# Editing a minibinder against a CBM-cenC domain-containing protein

The target is a CBM-cenC domain-containing protein from Victivallales.

Target sequence: MKRKFLTFAAAALAFGTLSAGEVLFEETFADAESTAKNWGQAGAAAFSADGFENGGLRIANDNPKGARLLPIRIDAAKVRGKKLKVTSMVRGENVSKPEKSYLGVKAMIYYKAASGDRQWIEHKPKKDGTFGWEEVVTQADIPADAEDVSFQVGLQESSGTVWFDDIKAEIVE

Starting binder: SELSSYNGYELESNISKDDDGKTIYKVVVYPSDDDDQVELFARDSKAEAKAKRAELKAILEAL

Predicted complex (target, then binder):
Amino acid sequence: MKRKFLTFAAAALAFGTLSAGEVLFEETFADAESTAKNWGQAGAAAFSADGFENGGLRIANDNPKGARLLPIRIDAAKVRGKKLKVTSMVRGENVSKPEKSYLGVKAMIYYKAASGDRQWIEHKPKKDGTFGWEEVVTQADIPADAEDVSFQVGLQESSGTVWFDDIKAEIVE
Amino acid sequence: SELSSYNGYELESNISKDDDGKTIYKVVVYPSDDDDQVELFARDSKAEAKAKRAELKAILEAL
């Protein structure tokens, strides 16, 4: 009886989801090599030493009819049934005004649930043109049956250049 | 959502809502062996999304 209860408590701790307010990761873009570990070779290619306080991702799009987006995977097991908050620093240069308000600069949470439900939750407010470093926040309630979760950054149907830095993912509530 | 496979790529149509509750029609393409799906196209017009899906289908079939 006691070993069974201790095993359940230990198993709960071993399977433990992060509690509210816990940080899942902070991406500071220290160099191209560390960037590649989280963002792959496409991320390493987008690494720039000209970030907010250190390196960052520099995403340039010269095709206003296309998209240039980079994803980072978030472990669905850690965020199922939780509210996920991702904070980013974003800077833009000559970002064209998109045709639709839901296009342009992207800092969005994607999830796919086992039910087949898919959602893209975006930051607001969005900006275009040339703007200095600003903090943007994206929040989503992650379903209990989430299978795939990612955070995706870049430009969709806006030309120009954006930089992302200090991307912090944390559980809230 | 509508999902089809062409030459090692998945072509998927989906529906979501923006923050104002507006229906957004999305088309996504990703390799069949990749879990990281990146939004390719989004419009608040079903007809525009359908046209884009047809364009992408033709491209993927030609690979």

All structures and outcomes here are computed predictions, not measurements.

## A42V

Problem: The starting binder is the first template, the design a variant is compared with. Its Ala42, in strand 4, rests against target Tyr102. What does valine do here?

Solution: The variant ranks lower and is set aside. It cannot be placed reliably on the target, so its contacts are unknown. A branched side chain may crowd this spot.

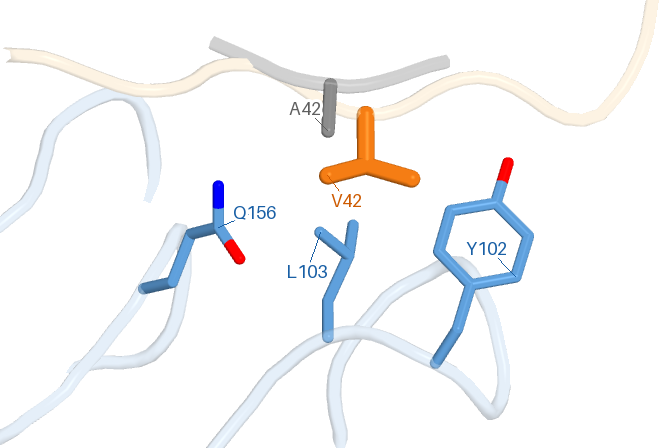
A42V beside target Tyr102, Leu103 and Gln156, with the old side chain gray, the new one orange and target residues blue. Each close-up shows one of several predicted models, with close polar atoms joined by dashes; the discussion ignores those that don't recur across predictions.

## S16T+K26H

Problem: Binder Ser16, in strand 2, grazes target Gln119, while Lys26, in strand 3, lies against target Trp120. How do threonine and histidine compare?

Solution: The pair ranks higher and becomes the template. Thr16 meets Gln119 and Trp120, and His26 keeps the Trp120 contact. Elsewhere, binder Gln37 gains a hydrogen bond to target Gln152 and Glu48 a salt bridge to target Lys100, while Arg43 loses its bridge to target Glu99. Fuller packing around the tryptophan may help, but neither edit can be credited alone.

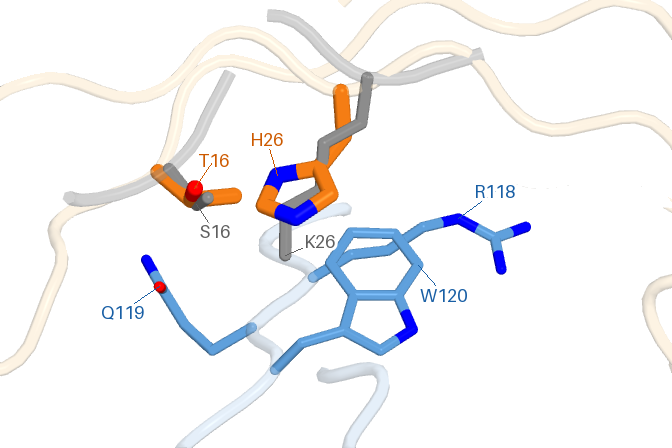
S16T+K26H with target Arg118, Gln119 and Trp120.

## D34T

Problem: Asp34 sits in a binder loop with no lasting target contact. Does a change to threonine matter?

Solution: The edit is predicted to stabilize the complex and is carried forward. Thr34 makes no lasting contact either, so the contacts do not explain the gain.

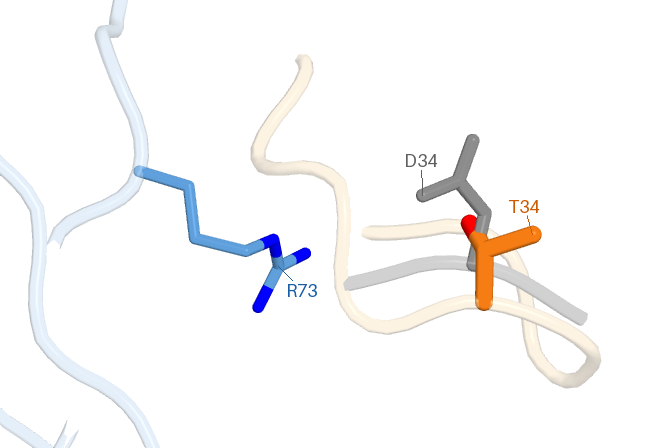
D34T with target Arg73.

## D44Q

Problem: Asp44, in a binder loop, touches target Lys100 and Tyr102, forming a salt bridge with the first and a backbone hydrogen bond to the second. What happens with glutamine?

Solution: The variant ranks far lower, and Asp44 stays. No dependable bound arrangement emerges. Glutamine is longer and neutral, so losing the charge opposite Lys100 is a plausible cause.

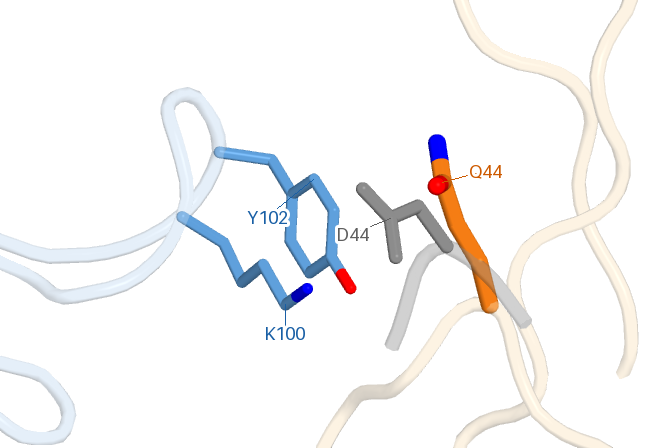
D44Q with target Lys100 and Tyr102.

## N14G

Problem: Binder Asn14, in strand 2, lies against target Arg118 and Trp120. What follows from removing its side chain?

Solution: The edit is predicted to destabilize the complex and is dropped. Gly14 has no persistent contact, and the binder shifts. Its Thr16 gains a hydrogen bond to the Trp120 backbone, but its Gln37, Phe41 and Ala42 lose contacts with target Trp120, Glu157 and Tyr102, respectively. Asparagine probably helps seat the strand, which flexible glycine may also loosen.

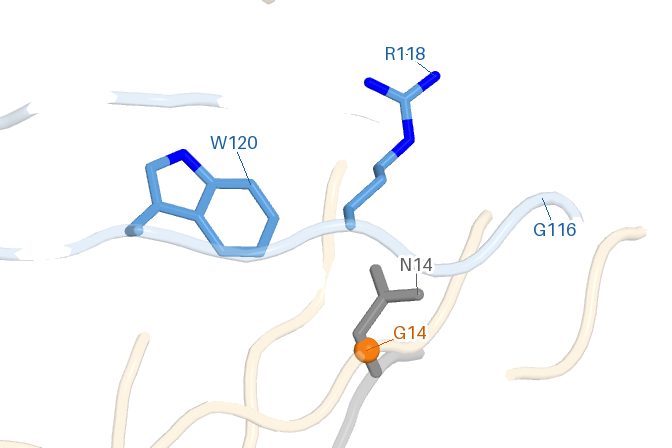
N14G with target Gly116, Arg118 and Trp120.

## D19E

Problem: Asp19, in a binder loop, touches target Lys124. How does glutamate, with the same charge and one more methylene, fare?

Solution: It ranks higher and joins the template. Glu19 lies against target His123 and hydrogen-bonds to it, probably thanks to its longer reach.

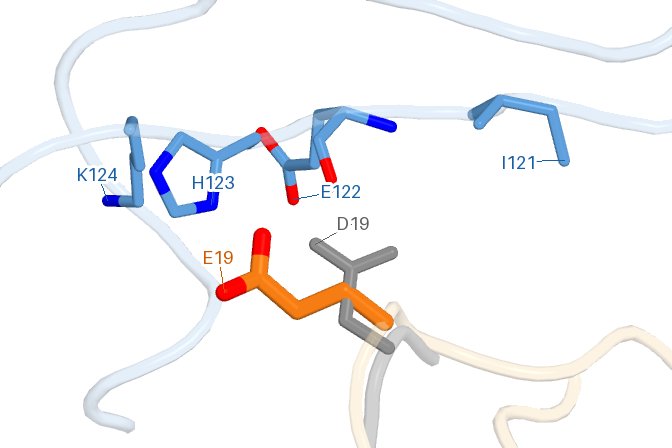
D19E with target His123 and Lys124.

## E19L+Y30E

Problem: Binder Glu19 hydrogen-bonds to target His123, and Tyr30, in strand 3, both packs against and hydrogen-bonds to target Arg118. What if they become leucine and glutamate?

Solution: This variant ranks far lower, so the template stands. Leu19 touches target Lys124 and Glu30 forms a salt bridge with Arg118, but binder Asp35 loses its own bridge to that arginine. Binder Gln37 and Phe41 also lose contacts with target Gln152 and Glu157. The new charge pair may simply displace an old one, though either edit could cause the drop.

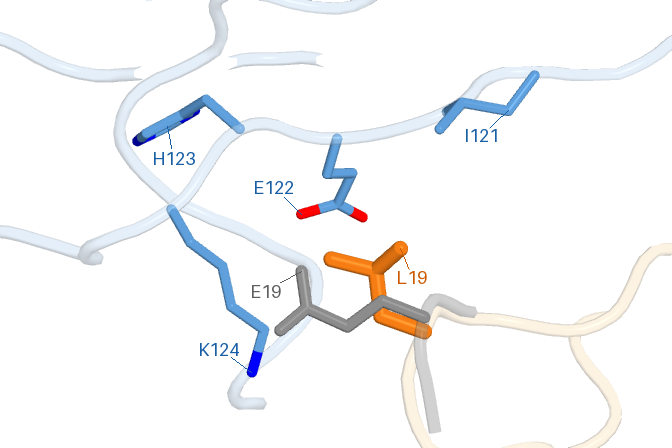
E19L with target His123 and Lys124.

## Y30H

Problem: Binder Tyr30 offers target Arg118 a ring and a hydrogen bond. Can histidine fill that role?

Solution: The edit is predicted to destabilize the complex greatly, and Tyr30 stays. His30 hardly reaches Arg118, and binder Glu19, Leu40 and Phe41 lose contacts with target His123, Leu69 and Glu157, respectively. Tyrosine's larger ring and projecting hydroxyl seem better matched to the arginine.

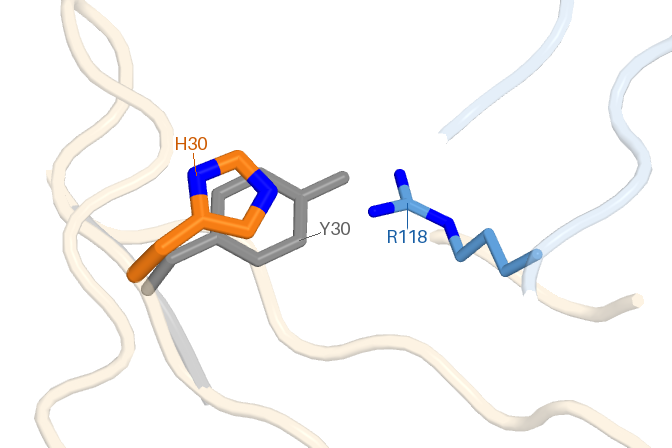
Y30H with target Arg118.

## A42G

Problem: Binder Ala42 sits against target Tyr102. What is the effect of deleting its methyl group?

Solution: The variant ranks far lower and is discarded. Gly42 makes backbone hydrogen bonds to target Tyr102 and Glu157 but no longer packs against the tyrosine. Binder Leu40 and Asp44 gain contacts, while Glu12 loses its packing against target Arg118. In this template, the new bonds apparently do not make up for lost packing and a more flexible strand.

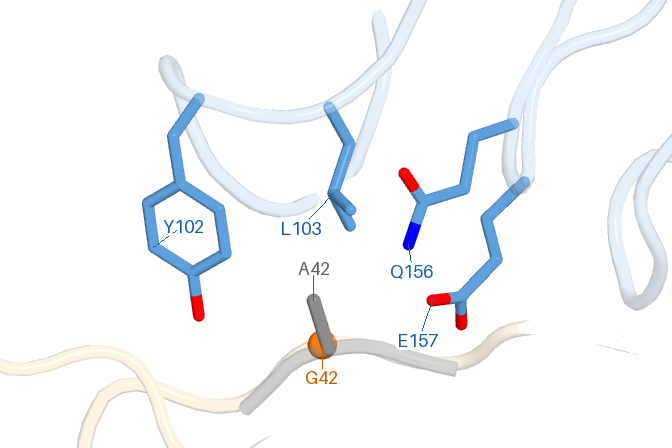
A42G with target Tyr102, Leu103, Gln156 and Glu157.

## V28I+A42V

Problem: Binder Val28, in strand 3, contacts target Trp120, and binder Ala42 contacts target Tyr102. What happens when both grow larger?

Solution: Together the edits rank far lower, and neither is kept. The binder's placement is too uncertain to assign contacts. Val42 gave the same uncertainty alone and may again cause crowding, but the effect of Ile28 is not isolated.

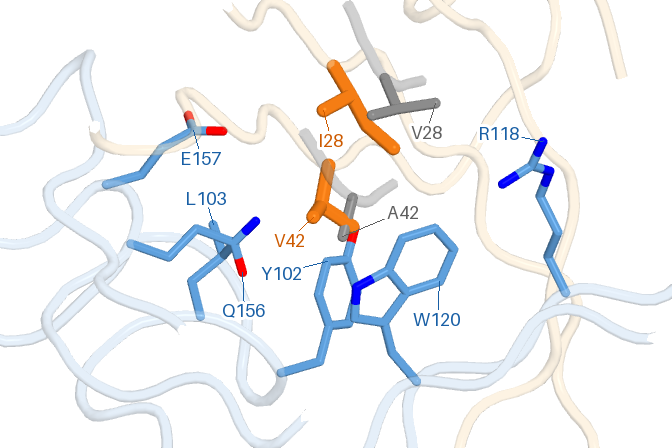
V28I+A42V with target Tyr102, Arg118, Trp120 and Glu157.

## N14E+I24M

Problem: Binder Asn14 touches target Arg118 and Trp120, while Ile24, in strand 3, has no stable contact in this template. How do glutamate and methionine perform?

Solution: The pair is predicted to destabilize the complex greatly and is not retained. Glu14 forms a salt bridge with Arg118 but leaves Trp120, and Met24 reaches target Tyr102. Among other changes, binder Glu12 loses its packing against Arg118, and Tyr30 its hydrogen bond to it. Another acid may disturb the arginine's existing partners, although methionine could also contribute.

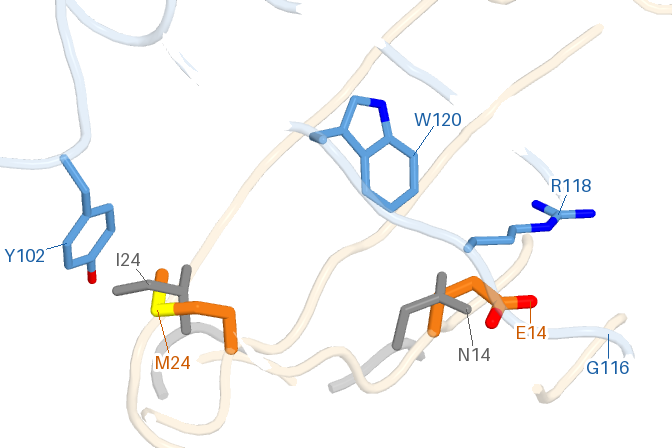
N14E+I24M with target Tyr102, Arg118 and Trp120.

## I24V

Problem: With binder Ile24 making no stable target contact, does shortening it to valine change anything?

Solution: The variant ranks lower, so isoleucine remains. Val24 also lacks a stable contact, leaving the result unexplained by the interface.

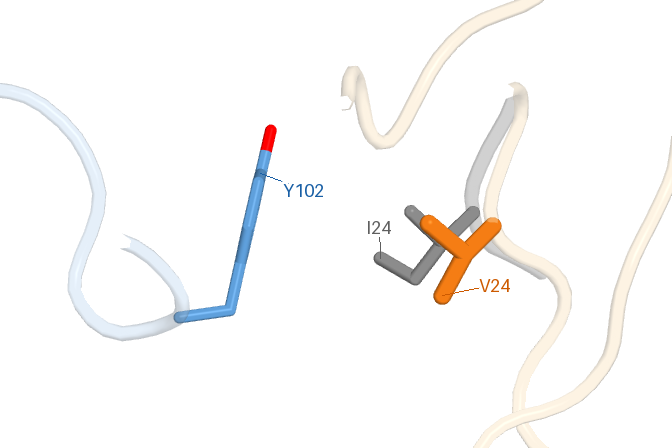
I24V with target Tyr102.

## H26V

Problem: Binder His26 lies against target Trp120. What does a small, nonpolar valine do in this strand position?

Solution: It ranks higher and enters the template. Val26 keeps the Trp120 contact as the binder shifts. Binder Asn14 now hydrogen-bonds to target Arg118, and Thr16 to target Gln119 and the Arg118 backbone, while Glu12, Asn14 and Thr16 give up some packing. Valine favors strands, and its compact shape may let the neighboring strand settle into these bonds.

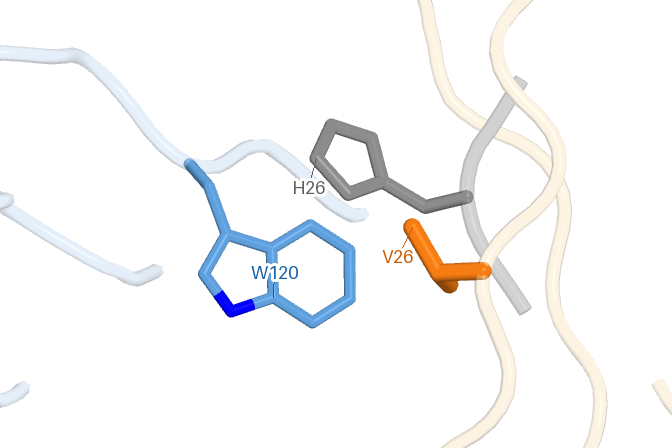
H26V with target Trp120.

## E12H

Problem: Binder Glu12, in strand 2, forms a salt bridge with target Arg118. How does histidine compare?

Solution: The variant ranks far lower, and Glu12 is retained. His12 only brushes the arginine, suggesting that the negative charge matters here.

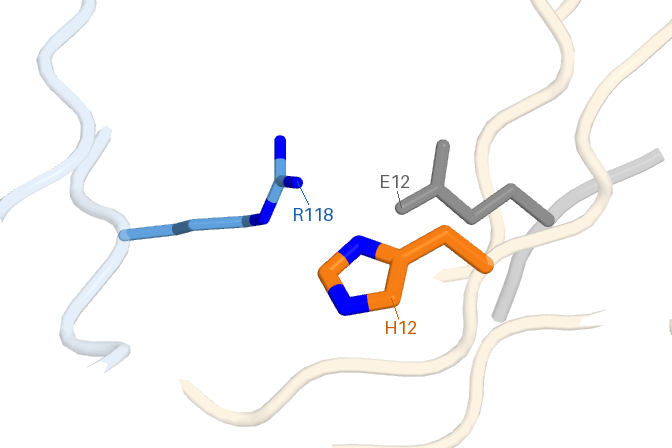
E12H with target Arg118.

## Q37F

Problem: Gln37, in a binder loop, now touches the target's Ala42. What comes of placing phenylalanine there?

Solution: The edit is predicted to destabilize the complex and is left out. Phe37 contacts target Ala42, Ile59, Arg68, Leu69 and Leu70, and binder Phe41 reaches target Gly66. However, binder Asp36 loses its contact with target Gly40 and its hydrogen bonds to the backbone of target Gln41 and Ala42. The ring may gain its packing at the expense of this polar anchor.

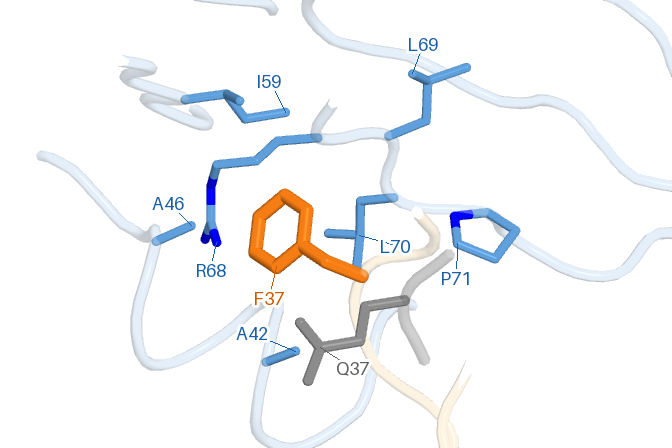
Q37F with target Ala42, Ile59, Arg68, Leu69 and Leu70.

## Q37F+A42G

Problem: Binder Gln37 touches target Ala42, while the binder's own Ala42 meets target Tyr102 and makes a backbone hydrogen bond to target Glu157. What do phenylalanine and glycine do together?

Solution: The variant ranks about the same, and the template is unchanged. Phe37 rests on target Arg68, and Gly42 keeps only the Glu157 bond. Binder Glu39 gains a salt bridge to Arg68 and Val28 a contact with target Trp120, while binder Asn14 and Asp36 lose hydrogen bonds. Each edit ranked lower alone, A42G far lower on an earlier template, so their effects appear to depend on context. Glycine may help the binder accommodate the ring.

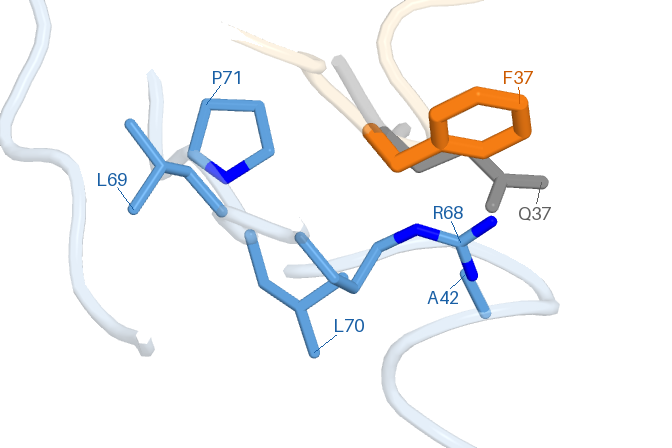
Q37F with target Ala42, Arg68, Leu69, Leu70 and Pro71.

## S16T+D19E+K26V+D34T

The best design carries these edits, ranks far higher than the starting binder and has a confidently predicted interface.

Final binder: SELSSYNGYELESNITKDEDGKTIYVVVVYPSDTDDQVELFARDSKAEAKAKRAELKAILEAL

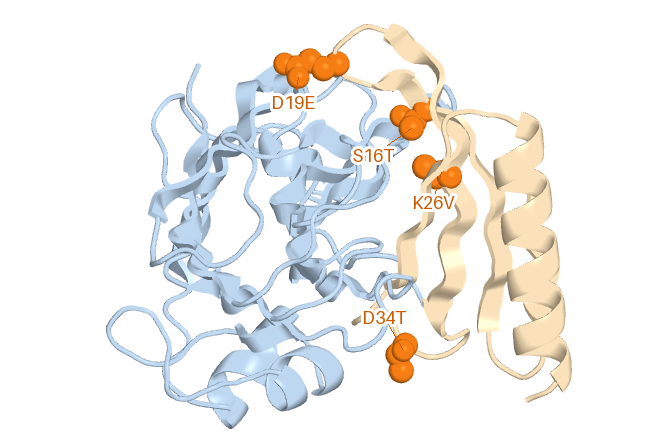
The final complex, with the target pale blue, the binder pale orange and side chains that differ from the start as orange spheres.

What does this target want from a binder? Around target Arg118, the predictions favor an acid at binder position 12, asparagine at 14 and tyrosine at 30, although Tyr30 has no steady contact in the final model. Against target Trp120 they favor compact, branched side chains: valine at 26 and threonine at 16, the latter tested only in a pair. They also favor glutamate at 19 near target His123 and Lys124, and aspartate at 44 opposite target Lys100. The preferences for Ile24, which ends up against target Tyr102, and for Thr34 are harder to explain.

In strand 4, binder Val38 and Leu40 pair backbone to backbone with target Leu69 and Ala67, Ala42 fits against target Tyr102, and Arg43 forms a salt bridge with target Glu157. In the preceding loop, Asp35 pairs with target Arg73 and Asp36 holds the target backbone.

The predictions argue against removing the charge at binder position 12 or 44, shrinking 14, 24 or 30, and placing valine at 42. Glycine at 42 and phenylalanine at 37 are disfavored singly and bring no gain together. They also caution against adding contacts that displace existing ones.